# Editing a minibinder against a Sediminibacillus DinB superfamily protein

The starting design is an 87-residue minibinder with three helices and a C-terminal tail, set against a DinB superfamily protein from Sediminibacillus (possibly one domain of it).

Target: METKKILLQQFNACHQENTWFVSLQSAVKGISAEQASWKNNESANSIWEIVNHLAYYNQRGLNQFKGNPDEMPAADNNHTFNNKVALNWPDTVHSIDKLMSEWITRIEESNEEYLEKWVSELTHLALHHTYHVGQIVQIRKSMGIWDSAQGVSG

Starting binder: NLLKVAKQLLKQARKILKAIKAGAPEDELKRMAKKARRLIKEYHKVKEKAKGLSKKEKKEIKKTVKKFQKTLTEIVIQDPYLLPPYV

A model of the two together, with the target as the first chain:
Amino acid sequence: METKKILLQQFNACHQENTWFVSLQSAVKGISAEQASWKNNESANSIWEIVNHLAYYNQRGLNQFKGNPDEMPAADNNHTFNNKVALNWPDTVHSIDKLMSEWITRIEESNEEYLEKWVSELTHLALHHTYHVGQIVQIRKSMGIWDSAQGVSG
Amino acid sequence: NLLKVAKQLLKQARKILKAIKAGAPEDELKRMAKKARRLIKEYHKVKEKAKGLSKKEKKEIKKTVKKFQKTLTEIVIQDPYLLPPYV
């Protein structure tokens, strides 16, 4: 019971519910495909690349959690940021929303014993998600397109 | 040879899982994990160059990779820091 509540709080906070920090949904709200593609320099990742990276690890983790693991992991971490996307930006956002909704459903449907086996991995997925949301907000600030009203207000 | 690399990777993953369960020191586990990451890179390189694989070879590679992924899932459950999903 307590493990499920904590994991649901974490997954909601990282993706769809502003708490002490903004969720991914808030962080990408209102930006265009051009803005999502913007890079500060040649070595920086764009918002779009960061979202692809989050989708890769959350999808891979979900497949493992469901007992249907992927074929082979990516060659290295950098390949998960993939600059060439099969989807347009709105569909990319919709896709990760759908992925995280399935994660929440799967956690809700799981018993406590199963979740306890996975709690450490799922905690790291949520932390990893939130870590990158912070990067997205900073990228928007660097571009001058972060409205302070989008943040967590006091 | 793609099948050979896949078998080496499965063997290394099984070695890691056994070492985790035996309580091996973290630095030993990290060295073993580094080798697994190198084998994953090698797998992708060889796969890009692989041509003329028989139907039997493709089936055996798929079977071996599936076993590797199941072993990797067990490693992640036991020690999520060692071979993170970022591998």

All three helices meet the target's P69–D76 loop, with binder L9, I40, Y43, H44, V65 and F68 surrounding its M72. Helix 3 continues across target W118 and E121, and the tail reaches target Y57, N77 and H124.

Structures and binding changes here are computed predictions, not measurements. Each round edits the parent, the best design so far.

## Round 1: K66->R + Q69->N

Introducing K66->R + Q69->N is predicted to raise binding. In helix 3, Q69 hydrogen-bonded to the backbone of target E71. The shorter N69 keeps that bond and adds bonds to target R60 and the P69 backbone. Position 66, previously free, now grazes target D70. Either edit could be responsible, and both carry forward.

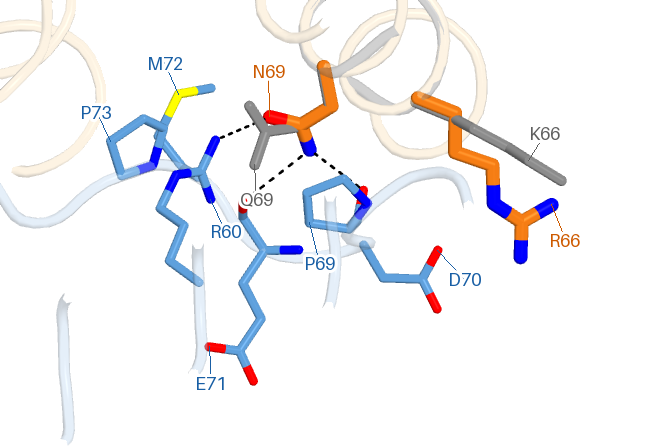
Q69->N and K66->R by target R60 and P69–P73, with old side chains gray, new ones orange and target residues blue. Each close-up shows one of several predicted models, with close polar atoms joined by dashes; only those that persist from model to model count as bonds in the text.

## Round 2: K21->E

K21->E is likely a major setback, leaving no reliable pose. K21, in helix 1, had no steady target contact, so the contacts can't explain why reversing its charge matters. The parent stays.

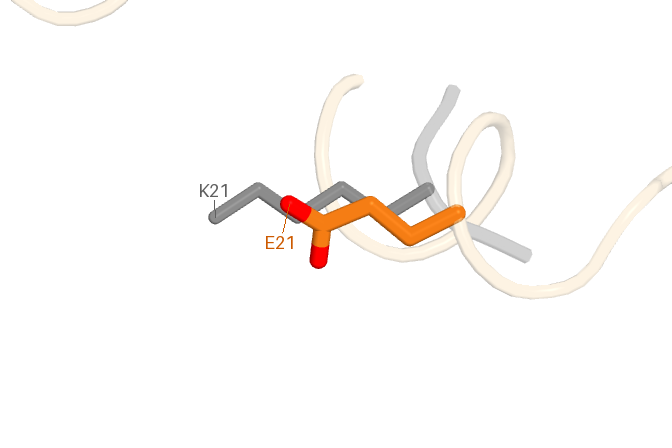
K21->E, with no target residue near enough to draw.

## Round 3: A36->L + I77->L + V87->F

After A36->L + I77->L + V87->F, the binder is predicted to bind tighter, in a shifted pose. The terminal V87 only brushed target N77, whereas F87 lies against target G61, W118 and E121 and hydrogen-bonds to R60 through its backbone. L77 keeps isoleucine's contacts with target K117 and W118, and position 36 stays off the interface. The larger ring is a plausible but unisolated cause. All three carry forward.

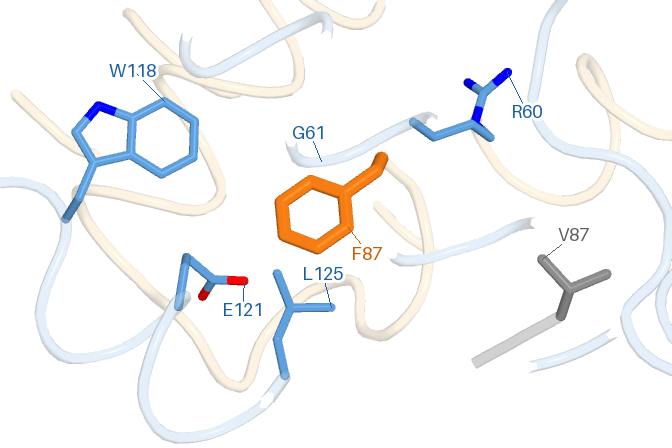
V87->F by target R60, W118 and E121, with the old binder laid onto the new pose.

## Round 4: K62->L + R66->D + L77->F

Change: K62->L + R66->D + L77->F. Predicted hold on the target: much looser. These helix 3 positions touched target E71 (K62), N68, P69 and E71 (R66), and K117 and W118 (L77). The pose moves and all three lose contact. Removing positive charge beside an acidic loop may contribute. The parent stays.

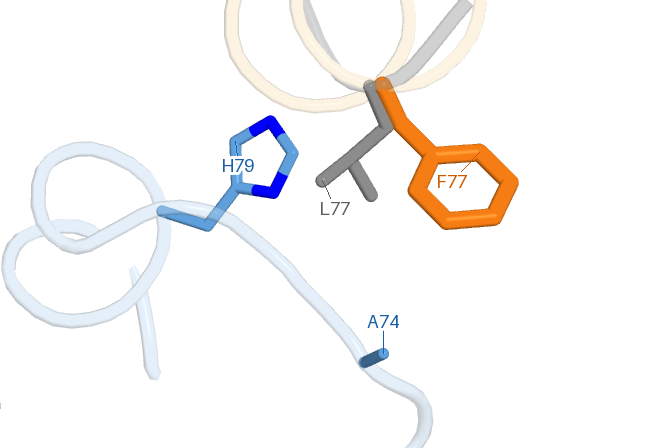
L77->F by target A74 and H79, with the old binder laid onto the new pose.

## Round 5: K62->E + L77->M

For K62->E + L77->M, the computed call is far worse, with no dependable pose. Glutamate replaces a lysine that lay against target E71, so repulsion is possible, though methionine's fit by target W118 could also matter. Neither is kept.

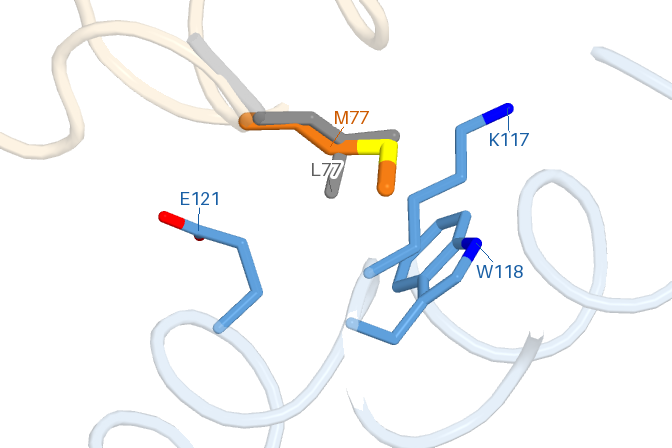
L77->M by target K117, W118 and E121, laid onto the parent's pose.

## Round 6: V76->K

Introducing V76->K is expected to raise binding. In helix 3, valine simply rested against target E121. Lysine keeps that contact, adds a salt bridge to it and hydrogen-bonds to target Q64, as the pose shifts. A long, positive side chain seems to suit this polar spot, and K76 joins the parent.

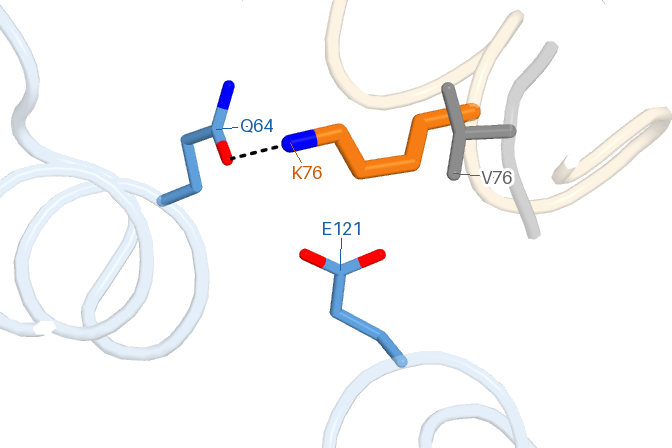
V76->K with target Q64 and E121.

## Round 7: N69->A

N69->A is likely a wash. Alanine gives up the hydrogen bonds to target R60 and the loop backbone, but sits against target P69 and D70, while binder T73 picks up target Q64. Those bonds look dispensable, perhaps because new packing compensates. The parent keeps N69.

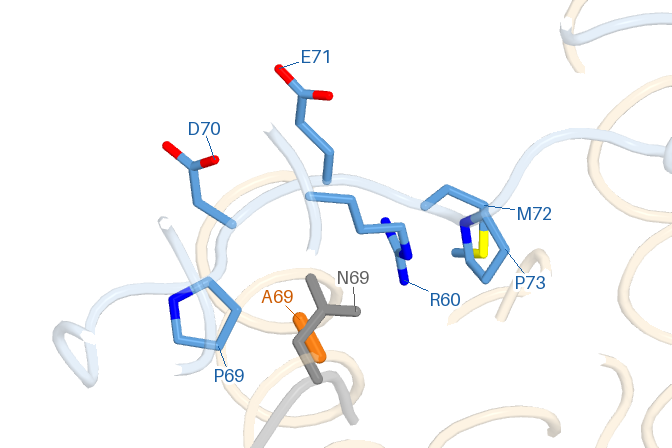
N69->A by target R60 and P69–P73.

## Round 8: N69->S + L77->P + F87->V

After N69->S + L77->P + F87->V, the binder is expected to bind far more loosely. S69 loses the bond to target R60, and P77 loses target W118. V87 gives up target P73, where the parent's F87 now rests, and a backbone bond to Q64. Proline may also distort helix 3, since it lacks a backbone NH. All are dropped.

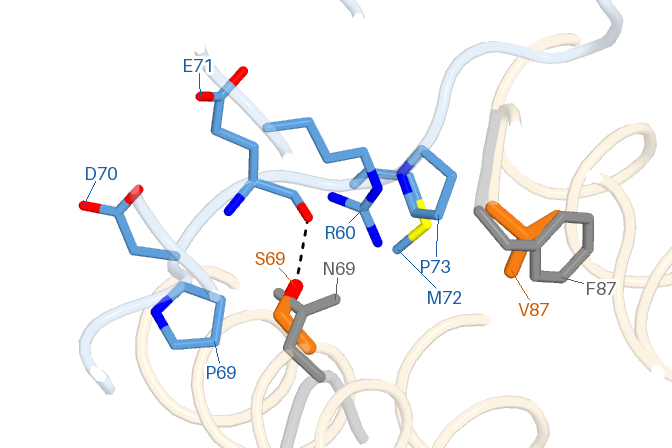
N69->S and F87->V by target R60 and P69–P73.

## Round 9: L72->K

Change: L72->K. Modelled hold on the target: much looser. L72, in helix 3, lay against target P73. Lysine loses that nonpolar contact and brings a positive charge close to target R60, which probably repels it. The parent keeps leucine.

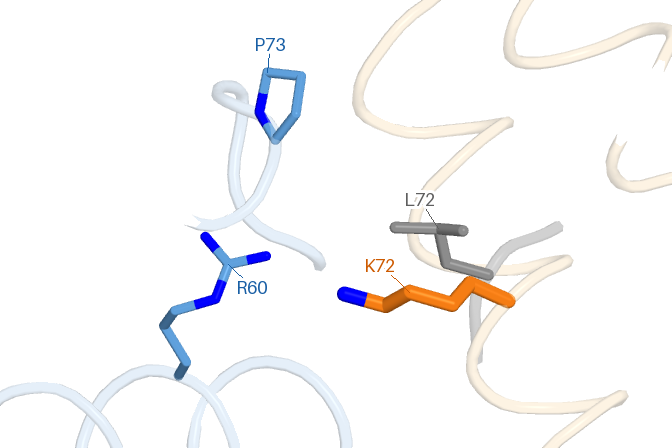
L72->K with target R60 and P73.

## Round 10: N69->A + P80->L

N69->A + P80->L gets a predicted call of far worse, and no pose is trustworthy. Alanine alone was tolerated, which points to P80->L or the combination. P80 only skimmed target S120, so its rigidity may matter more, perhaps by steering the tail. The parent stays.

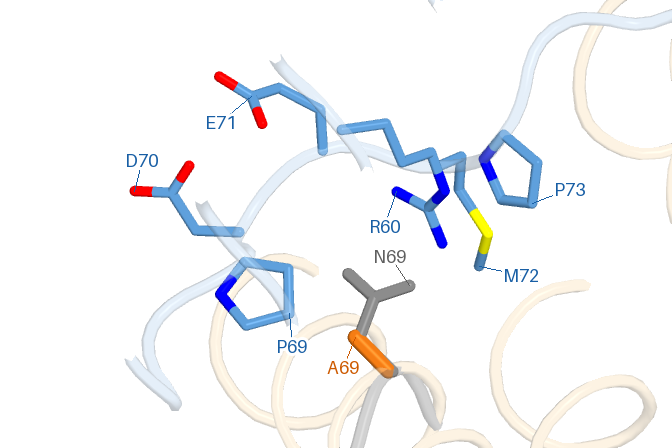
N69->A by target R60 and P69–P73, laid onto the parent's pose.

## Round 11: V65->M + N69->S

Introducing V65->M + N69->S is predicted to lower binding sharply. In helix 3, the longer M65 trades target M72 for E71, and binder L9 and F68 lose M72 too. S69 still bonds to the target's loop backbone, but not to R60. Disturbed packing around M72 is a reasonable suspect, though serine isn't cleared. Both are dropped.

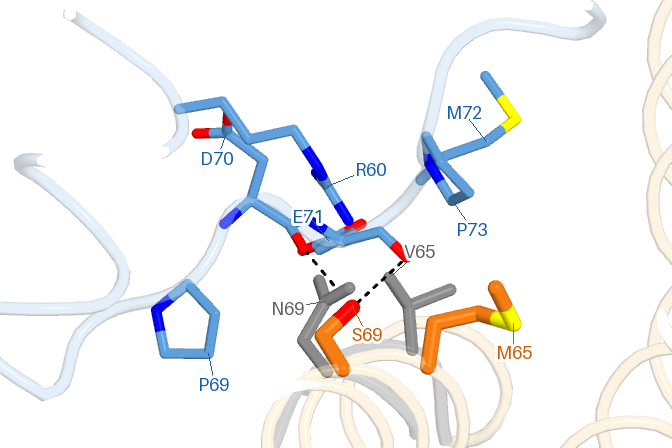
N69->S and V65->M by target R60 and P69–P73.

## Round 12: H44->Y + K76->Y + F87->W

H44->Y + K76->Y + F87->W is likely a large setback. Y44, in helix 2, touches more of target M72–A75 than histidine did. However, Y76 exchanges the E121 salt bridge and Q64 bond for bonds to target H124 and the E121 backbone. W87 keeps target P73 but loses its bonds to R60 and Q64. The extra bulk apparently can't offset these losses, and the parent stays.

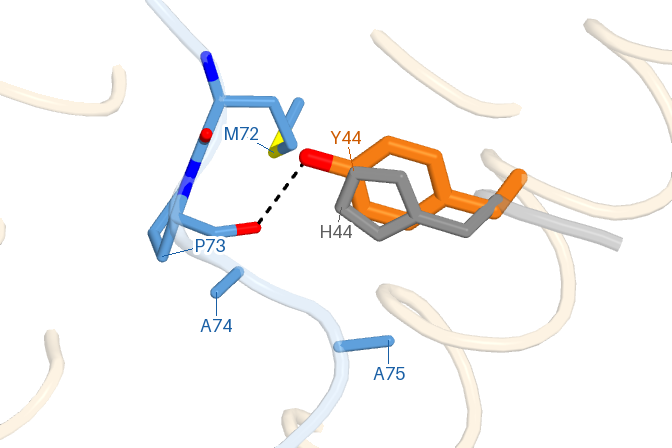
H44->Y against target M72–A75.

## Round 13: R66->Q + Y86->D

After R66->Q + Y86->D, the binder is predicted to bind more loosely. Position 66 moves from target D70 to P69 and E71. In the tail, Y86 spanned target Y57, A74, D76 and N77 and made a backbone bond to Y56, while the small, acidic D86 retains only Y57. Losing that broad contact may be the cost. Neither is kept.

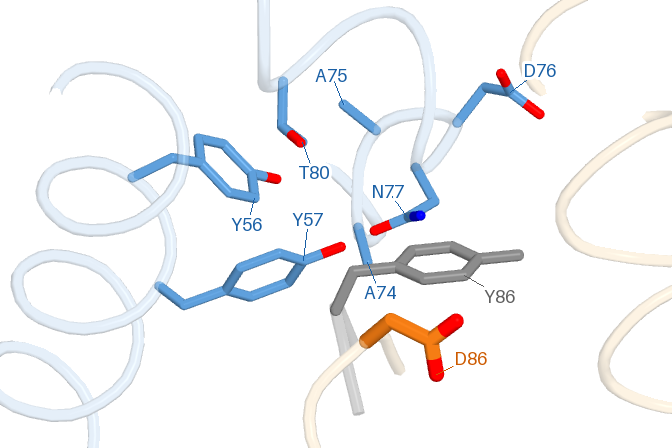
Y86->D by target Y56, Y57, A74–N77 and T80.

## Round 14: P80->R + F87->H

Change: P80->R + F87->H. Expected hold on the target: far looser. Where proline grazed target S120, arginine bonds to S120 and H124 and forms a salt bridge with E121. H87, though, leaves target R60, Q64 and P73 for N77, and binder Y86 loses target Y56 and A74. A displaced tail may outweigh the new bonds. The parent stays.

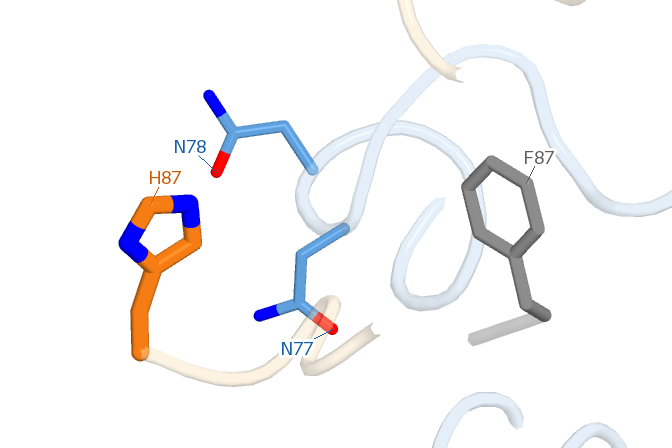
F87->H by target N77 and N78, with the old binder laid onto the new pose.

## Round 15: I40->D + H44->E + P85->D

On I40->D + H44->E + P85->D, the modelled call is far worse, without a credible pose. I40 and H44 covered target M72 and its neighbors, and P85 rested on target Y57. Carboxylates are costly to bury against such nonpolar surfaces, a plausible explanation. None is kept.

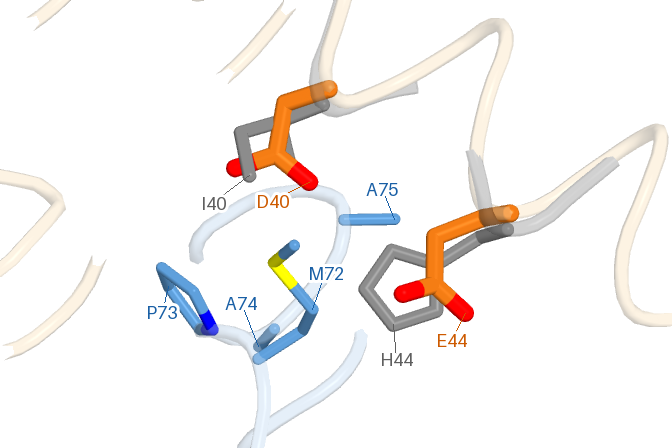
H44->E and I40->D by target M72–A75, laid onto the parent's pose.

## Round 16: L9->N + L77->Q

Introducing L9->N + L77->Q should raise predicted binding. N9, in helix 1, still touches target M72, while Q77 only brushes target K117 and W118, where leucine sat firmly. Binder V65 gains target D70, but other contacts fade, including binder L72 on target P73. The contacts don't explain the gain. Both edits carry forward.

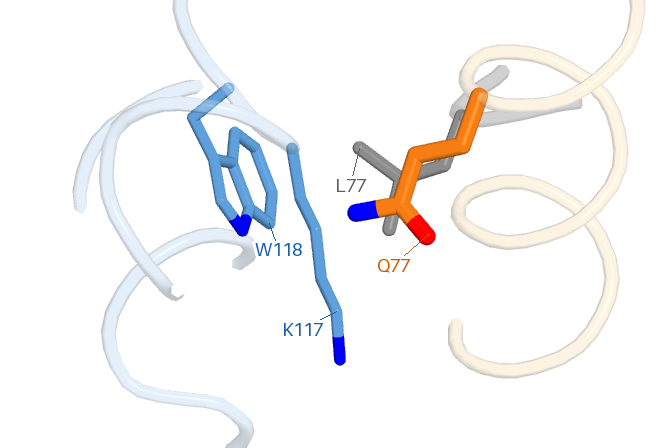
L77->Q with target K117 and W118.

## Round 17: N1->S + K45->R + T73->V

N1->S + K45->R + T73->V is likely a wash. Positions 1 and 45 stay clear of the target. In helix 3, valine, similar in shape to threonine, keeps target W118 and adds Q64, so the hydroxyl seems unnecessary. The parent stays.

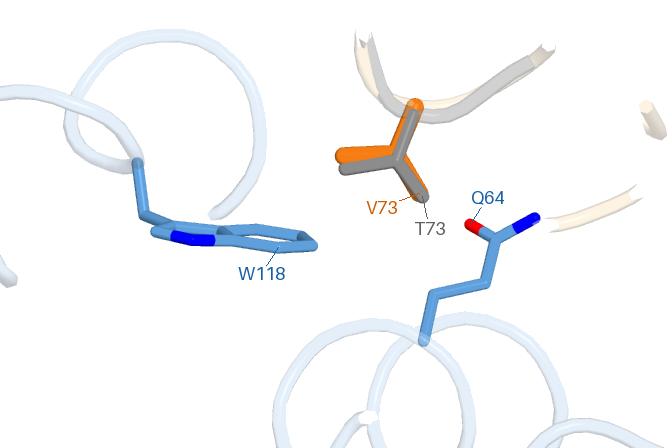
T73->V with target Q64 and W118.

## What this target wants

The best design comes from round 16 and is predicted to bind far better than the start, with a confidently modelled interface. It carries L9->N + A36->L + K66->R + Q69->N + V76->K + I77->Q + V87->F.

Final binder: NLLKVAKQNLKQARKILKAIKAGAPEDELKRMAKKLRRLIKEYHKVKEKAKGLSKKEKKEIKKTVRKFNKTLTEIKQQDPYLLPPYF

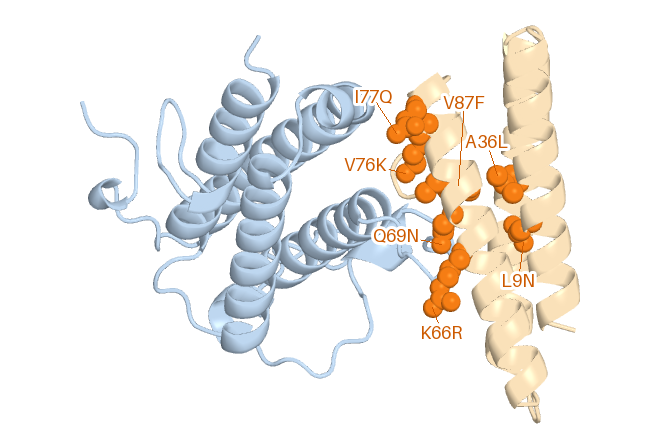
The final complex, target pale blue and binder pale orange, with side chains changed from the start as orange spheres.

The predictions favor a largely nonpolar cradle for target M72 and P73, built from binder I40, Y43, V65 and F68, with H44 bonding to the loop backbone. They favor positive charge facing target acids: lysine at 76 for E121 and, less certainly, arginine at 66 for D70. Binder position 69 accepts asparagine or alanine, 73 appears to accept threonine or valine, and 9 and 77 can be polar.

In the tail, the favored designs keep P80, Y81 on target H124, P85 and Y86 on target Y57, and F87 by target R60 and P73.

The clearest edits to avoid are lysine at 72, beside target R60, and the unexplained glutamate at 21. Acids facing the target's loop, proline in helix 3, and replacing P80, Y86 or F87 also fare poorly in the predictions, though only in combination with other edits.